The target is molybdenum cofactor biosynthesis protein B. The site is a mostly helical surface where hydrophobic side chains lie among charged and polar ones.

Target sequence: MVVTCSDTRTEENDASGRAIRELLDREGHAVRLYRIVKDDPEMIRGAIEEGTATPAVEAILINGGTGLTRRDVAFETVDGLLEKRLDGFGELFRFLSYQEIGSAAILSRATAGACKGRLIVSMPGSENAVRLAMERLILPELTHIVSQIQK

Starting binder, a 94-residue minibinder: SDDDDNGDSPAGKKYKKFVKKEVKKAEKELKRLQKRLDEDDDMDKDEKESKKIMARMLERLIEEVKKMVKKNKGLRKAFEAIIFARRMLKKIAQ

The predicted pose of the binder on its target:
């Protein structure tokens, strides 16, 4: 499942959501659900609940809403739902982001973990951020992580 | 910055030598950690598995560093990455 958190994006202009879906397809993963939700905690939680209630969904990859504005609620919403965290995931993401964009990476929040037998990931909404997270962290380990969570 | 990243420059030669040494240390630390996580019967199962996943992500970062050394490019970034990887391995091992 791919989720985009944005007050303004549509499927037509959601470059980051498209990048995630294309990277998943390239690696042989099926995208069962794709949703665009507003930067609202209940809408984000509702999308996660839909994904965790769908048997064919093994991972929920969420982009956007990770900044520091009042509208940026996705990180806290996702992190609050995690039953088990990949501690250090956000630190590793910010380190890799720092090597690409310098000090601007301090605004780059990410978290990952397990919720109701699924991998849940929250990442920034920029195309560069989603490509970094997908290519260097998520895709190389996705099958293994999902397998471990499902045990 | 390109000169610092190039393994043929004086700065790049220093980075390359240092990175190779740090990679050897990181690989030893990683193997010890993975063995400890496999053998530890007292650790919480979910905590153990989370640490194993993070160790695998750091293993991939170390392999990227080794590729940068082999390509003789990006050696300053490789140096920064291997120091970070060793720090994270020590944190996971605590």
């Amino acid at each position: 499942m791919v989720v985009t958190c944005s007050d303004t994006r549509t499927e037509e202009n959601d470059a980051s959501g498209r990048a995630i879906r294309e990277l998943l397809d390239r690696e042989g993963h099926a995208v069962r659900l794709y949703r665009i939700v507003k930067d609202d905690p209940e809408m984000i939680r509702g999308a996660i609940e839909e994904g965790t209630a769908t048997p064919a969904v093994e991972a929920i990859l969420i982009n956007g809403g990770t900044g520091l504005t009042r509208r940026d609620v996705a990180f806290e919403t996702v992190d609050g739902l995690l039953e088990k965290r990949l501690d250090g995931f956000g630190e590793l993401f910010r380190f890799l982001s720092y090597q690409e964009i310098g000090s601007a990476a301090i605004l780059s929040r990410a978290t990952a973990g397990a919720c109701k037998g699924r991998l849940i990931v929250s990442m920034p909404g920029s195309e560069n951020a989603v490509r970094l997270a997908m290519e260097r962290l998520i895709l190389p380990e996705l099958t293994h992580i999902v397998s471990q969570i499902q045990k | 910055s390109d000169d610092d990243d190039n393994g043929d420059s004086p700065a790049g030669k220093k980075y390359k030598k240092f990175v190779k040494k740090e990679v050897k240390k990181a690989e030893k630390e990683l193997k010890r950690l993975q063995k400890r996580l496999d053998e530890d019967d007292d650790m919480d199962k979910d905590e153990k598995e989370s640490k194993k996943i993070m160790a695998r992500m750091l293993e991939r970062l170390i392999e990227e560093v080794k590729k940068m050394v082999k390509k003789n490019k990006g050696l300053r970034k490789a140096f920064e990455a291997i120091i970070f990887a060793r720090r994270m391995l020590k944190k996971i091992a605590q």

The binder faces the site with its second and third helices. Each mutation's effect is inferred from computed models, so structures and outcomes alike are predicted, not measured.

## Candidate 1

Q: Do R56N, L61I, F84Y and K91P make the starting design a better binder?

A: No, a far worse one is predicted, with no reliable bound arrangement. In the start, binder R56 forms a salt bridge with target E141, and binder K91 with target E91. Neither replacement is charged, and proline may also disturb helix 3. Binder L61 and F84 lie by the target's hydrophobic patch around L92. Any of these changes could contribute.

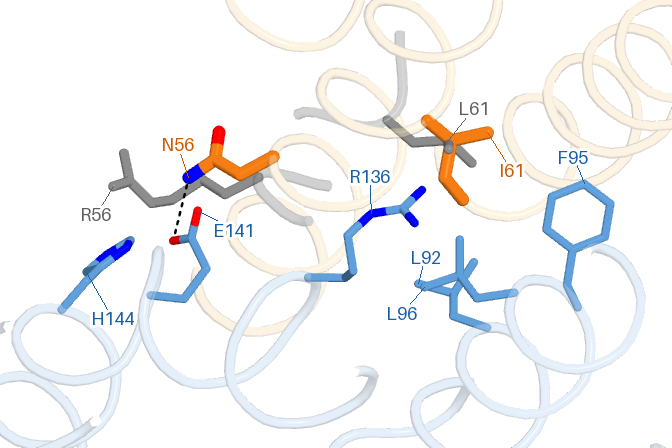
L61I and R56N near target L92, L96, E141 and H144, with old side chains gray, new ones orange and target residues blue. These views use one predicted model apiece and draw its polar contacts as dashes; some don't hold up in repeat predictions, and the text doesn't count them.

## Candidate 2

Q: Could E49D and M57W give the binder a tighter hold?

A: Yes, a tighter hold is predicted. In helix 2, W57 keeps methionine's contacts with target F89, L92, L137 and E141, reaches I145, and hydrogen-bonds to the L137 backbone. The shorter D49 only grazes target Q148. A large ring with a hydrogen-bond donor plausibly suits this hydrophobic patch, though neither mutation is tested alone. Both carry forward into the current lead.

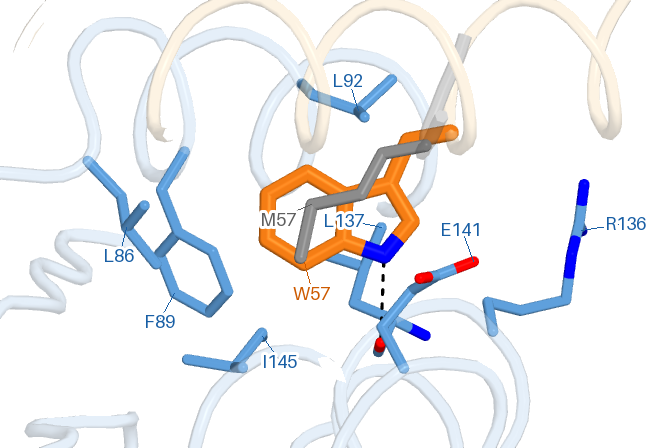
M57W among target F89, L92, L137 and I145.

## Candidate 3

Q: Is the variant with I53L, R56H, E80Q and R87G a gain, a loss or neutral?

A: A large predicted loss, with no trustworthy pose to inspect. Binder I53 rests against target L86 and I145 in the current lead, and leucine changes its shape. H56, short and mostly uncharged, is unlikely to preserve the bridge to target E141. In helix 3, E80 and R87 contribute little contact, but glycine could weaken the helix.

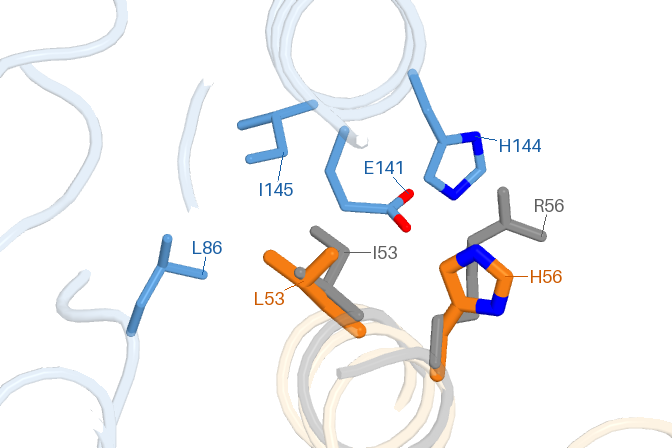
I53L and R56H near target L86, E141, H144 and I145.

## Candidate 4

Q: Do D49E, W57Y and F84Y make a better binder?

A: No, a worse one is predicted. Binder Y57 keeps the hydrogen bond to the target L137 backbone but gives up F89 and I145. Y84 stays against target L92 and F95 while losing E91. E49 gains a hydrogen bond to target H144, yet the combination still falls short, perhaps because tyrosine's polar hydroxyl suits these hydrophobic surroundings poorly.

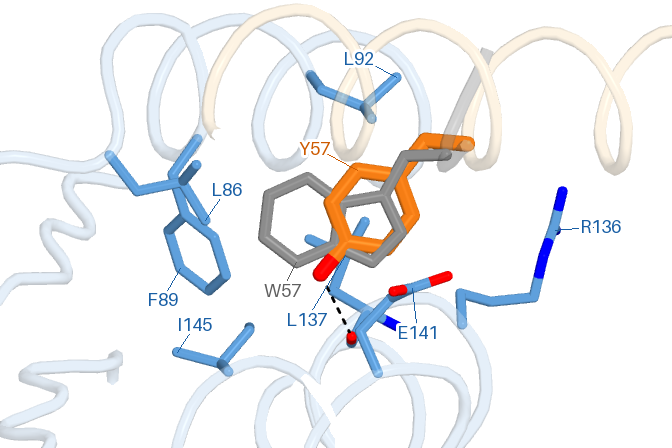
W57Y among target F89, L92, L137 and I145.

## Candidate 5

Q: Could W57M, M68K and F79K tighten the hold?

A: No, the predicted hold stays similar, so the current lead remains. Binder M57 loses target I145 and the backbone hydrogen bond, while binder M54 regains F89 and binder M88 meets G88. Neither new lysine has a lasting target contact. Tryptophan therefore seems dispensable in this combination, which tempers its credit for candidate 2.

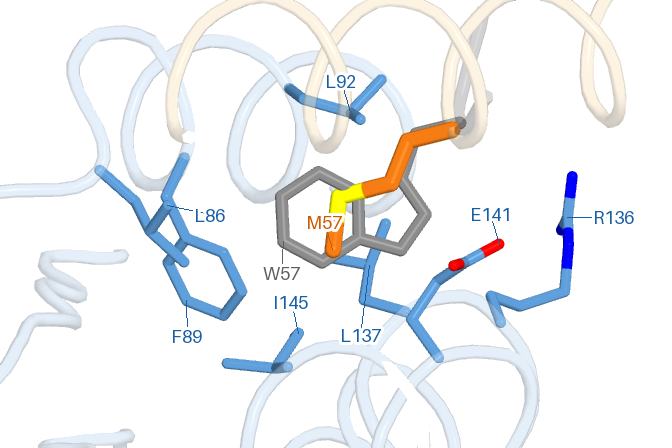
W57M beside target F89, L92, L137 and I145.

## Candidate 6

Q: How would you label K45R, R56K and L61V: gain, loss or neutral?

A: Loss, and a large one in the prediction, which settles on no convincing complex. Binder K45 and L61 only skim the target in the current lead, whereas R56 pairs with target E141. Lysine keeps the charge but lacks arginine's reach and broad hydrogen-bonding tip. Valine at 61 may also favor the helix less.

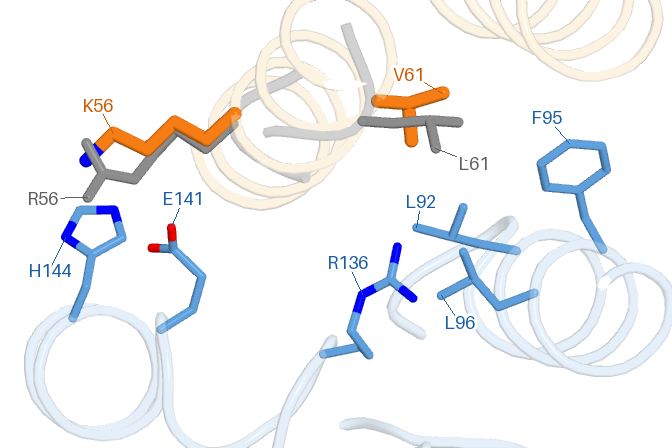
R56K and L61V near target L92, F95, E141 and H144.

## Candidate 7

Q: Do R56K and K77F improve the binder?

A: No, it is predicted to be far worse, and its placement is uncertain. Binder K77, in helix 3, hydrogen-bonds with target Q99 in the current lead, a polar partner ill suited to phenylalanine. With R56K appearing in a second large loss, positive charge alone may be insufficient opposite target E141.

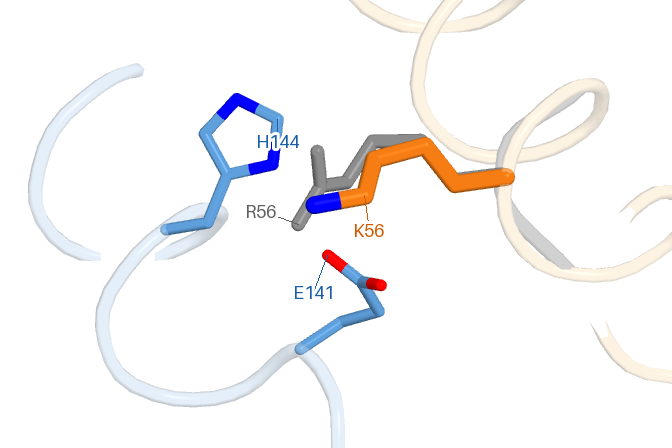
R56K beside target E141 and H144.

## Candidate 8

Q: Could L61I and F84Y give a firmer hold?

A: No, a looser hold is predicted. Binder I61 now leans on target L96, but Y84 again loses target E91, and binder W57 slips away from I145. F84Y recurs in poorer candidates, suggesting that a hydroxyl is unwelcome beside target L92 and F95. Both mutations also appear in candidate 1, whose larger drop points to added harm from R56N or K91P.

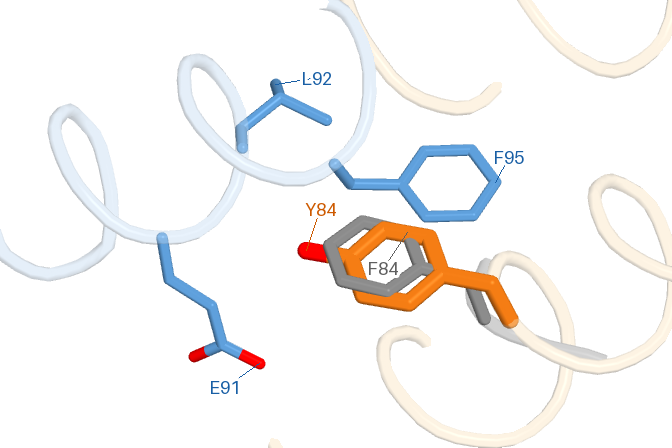
F84Y next to target E91, L92 and F95.

## Candidate 9

Q: Are D49H and R56Y together a gain, a loss or neutral?

A: A large predicted loss, without a dependable bound structure. Binder D49 has only a glancing contact with target Q148 to give up. The likelier cost is at 56, where tyrosine offers bulk but no charge to answer target E141.

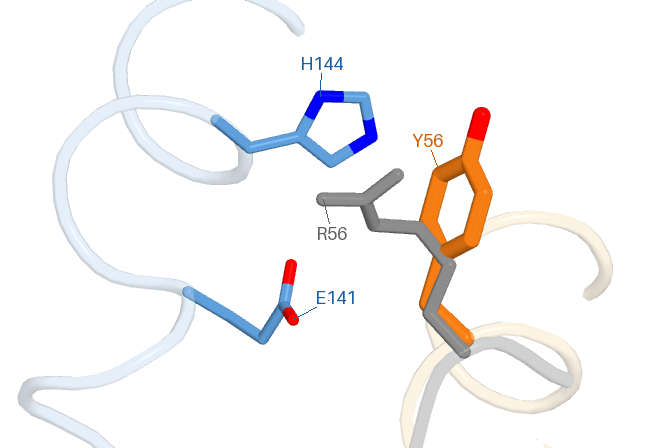
R56Y beside target E141 and H144.

## Candidate 10

Q: Do D46E and I53M make a better binder?

A: No, the prediction is worse. Binder E46 still touches target K84 but loses aspartate's salt bridge. M53 keeps target L86 and I145 and adds E141. The extra contact brings no net benefit, and the longer acid at 46 may place its charge less well.

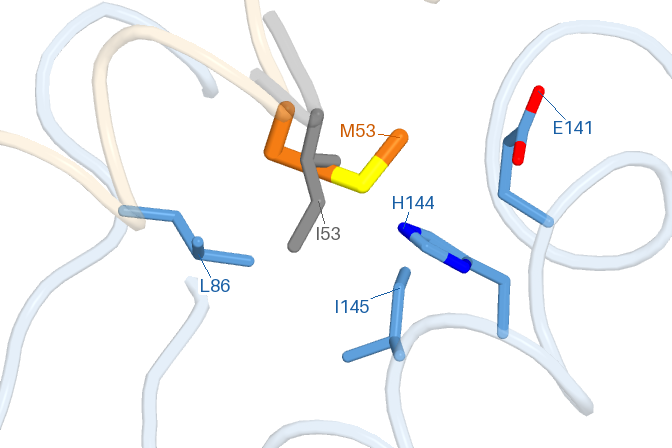
I53M among target L86, E141 and I145.

## Candidate 11

Q: Could Y15R, K45E, I53T and E64D strengthen the hold?

A: Yes, a tighter hold is predicted, and all four mutations enter the current lead. Binder E45 bridges to target K151, where lysine had faced a like charge. D64 bridges to target R136, which E64 had only brushed. The smaller T53 keeps target L86 and I145 and adds E141, while binder R56 gains a hydrogen bond to H144. R15, in helix 1, stays off the interface. Better charge pairing is a plausible explanation, though no mutation is isolated.

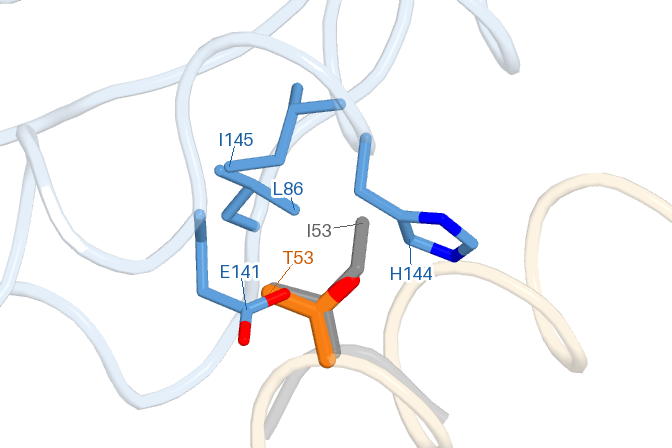
I53T among target L86, E141, H144 and I145.

## Candidate 12

Q: Would you call R60K, D64Q and M88H a gain, a loss or neutral?

A: A large predicted loss. Binder R60 bridges to target E141 and hydrogen-bonds to the P140 backbone, but K60 merely rests against P140. Neutral Q64 reduces the salt bridge with target R136 to a hydrogen bond, and binder E45 loses K151. H88, in helix 3, gains contact with target E91, apparently too little to offset the missing charge pairs.

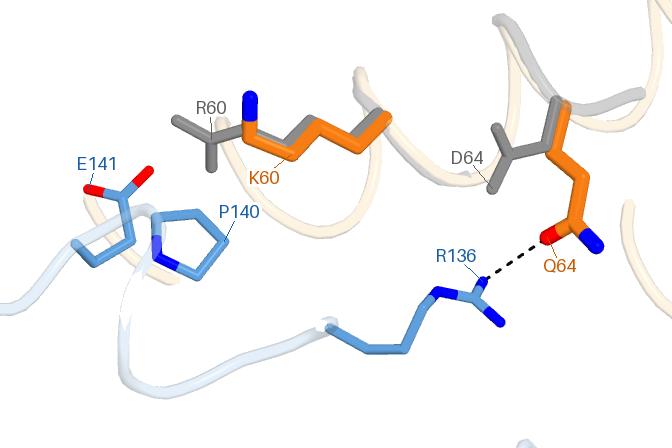
R60K and D64Q facing target R136, P140 and E141.

## Candidate 13

Q: Do D44N, S50T and R56A yield a better binder?

A: No, a far worse one is predicted. Binder A56 hardly reaches target E141, losing both that salt bridge and the hydrogen bond to H144. T50 trades serine's hydrogen bond to the target D87 backbone for contact with L86, and N44, in a loop, loses a faint contact with target K84. Binder E45 also lets go of K151. These missing polar links probably account for the drop.

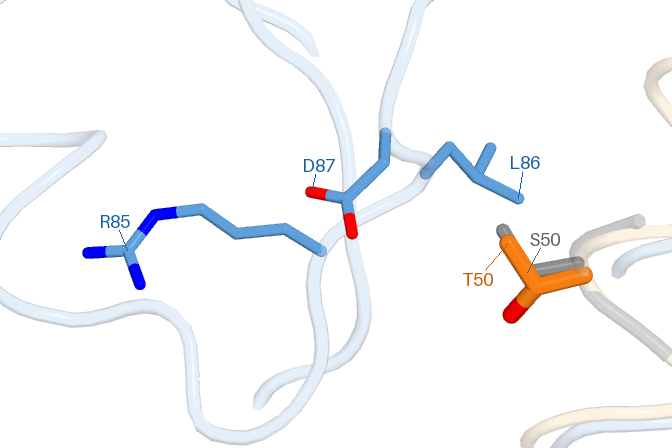
S50T beside target R85, L86 and D87.

## Candidate 14

Q: Could Q34M, V65P and K67E give the binder a tighter hold?

A: Yes, a tighter hold is predicted, and all three carry forward. Binder position 34 is in helix 1, and 65 and 67 are in helix 2. None makes a persistent target contact before or after, so contacts do not explain this result. Proline usually strains a helix, which makes it a poor basis for a general rule.

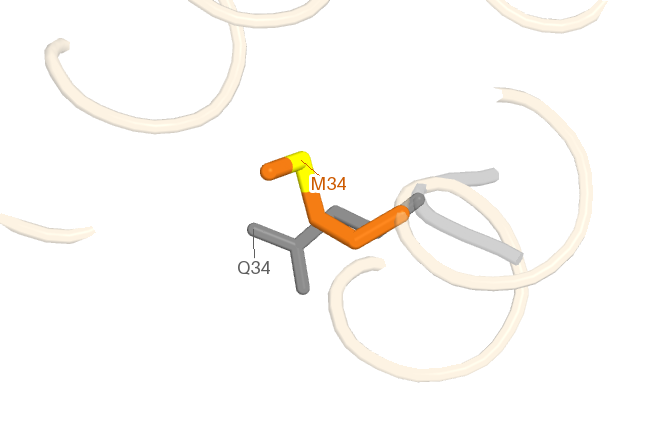
Q34M, with no target residue close enough to be drawn.

## Candidate 15

Q: Gain, loss or neutral for T53N, R56L, D64E and E80I?

A: A large predicted loss, with no credible docking. Leucine cannot reproduce binder R56's polar bonds to target E141 and H144. The other mutations alter binder residues that meet target I145 (T53), R136 (D64) and F95 (E80), so the cause may be shared.

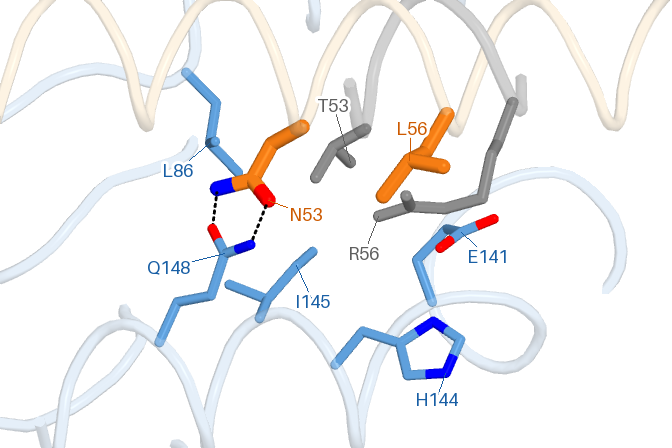
T53N and R56L near target E141, H144 and I145.

## What this target wants

The best design is candidate 14, predicted to bind far better than the start, with a confidently modelled interface.

Its sequence: SDDDDNGDSPAGKKRKKFVKKEVKKAEKELKRLMKRLDEDDDMDEDEKDSKKTMARWLERLIEDPKEMVKKNKGLRKAFEAIIFARRMLKKIAQ

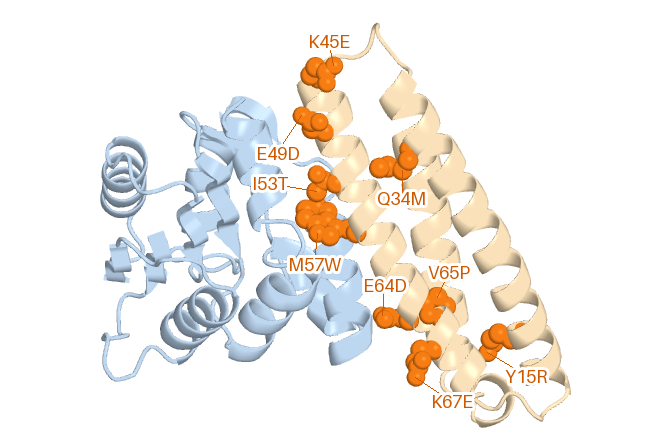
The final complex, with the target pale blue, the binder pale orange and side chains that differ from the start as orange spheres.

The predictions favor a hydrophobic center. Binder W57 covers target F89, L92, L137 and I145, although methionine performs similarly in one combination. Binder L61, A81 and F84 gather around target F95, and compact T53 sits against E141 and I145.

Around that center, they favor matched charges: arginines at binder 56 and 60 for target E141, aspartates at 46 and 64 for target K84 and R136, and lysine at 91 for target E91. Binder K77 adds hydrogen bonding with target Q99. E45 arrives in an improved candidate, but its bridge to target K151 is absent from the final model.

Above all, the predictions argue against replacing binder R56. Every candidate that does so fares far worse, even with lysine, though each carries other mutations too. With the same caveat, they disfavor tyrosine at 57 or 84, lysine at 60, a longer acid at 46 and a neutral side chain at 64.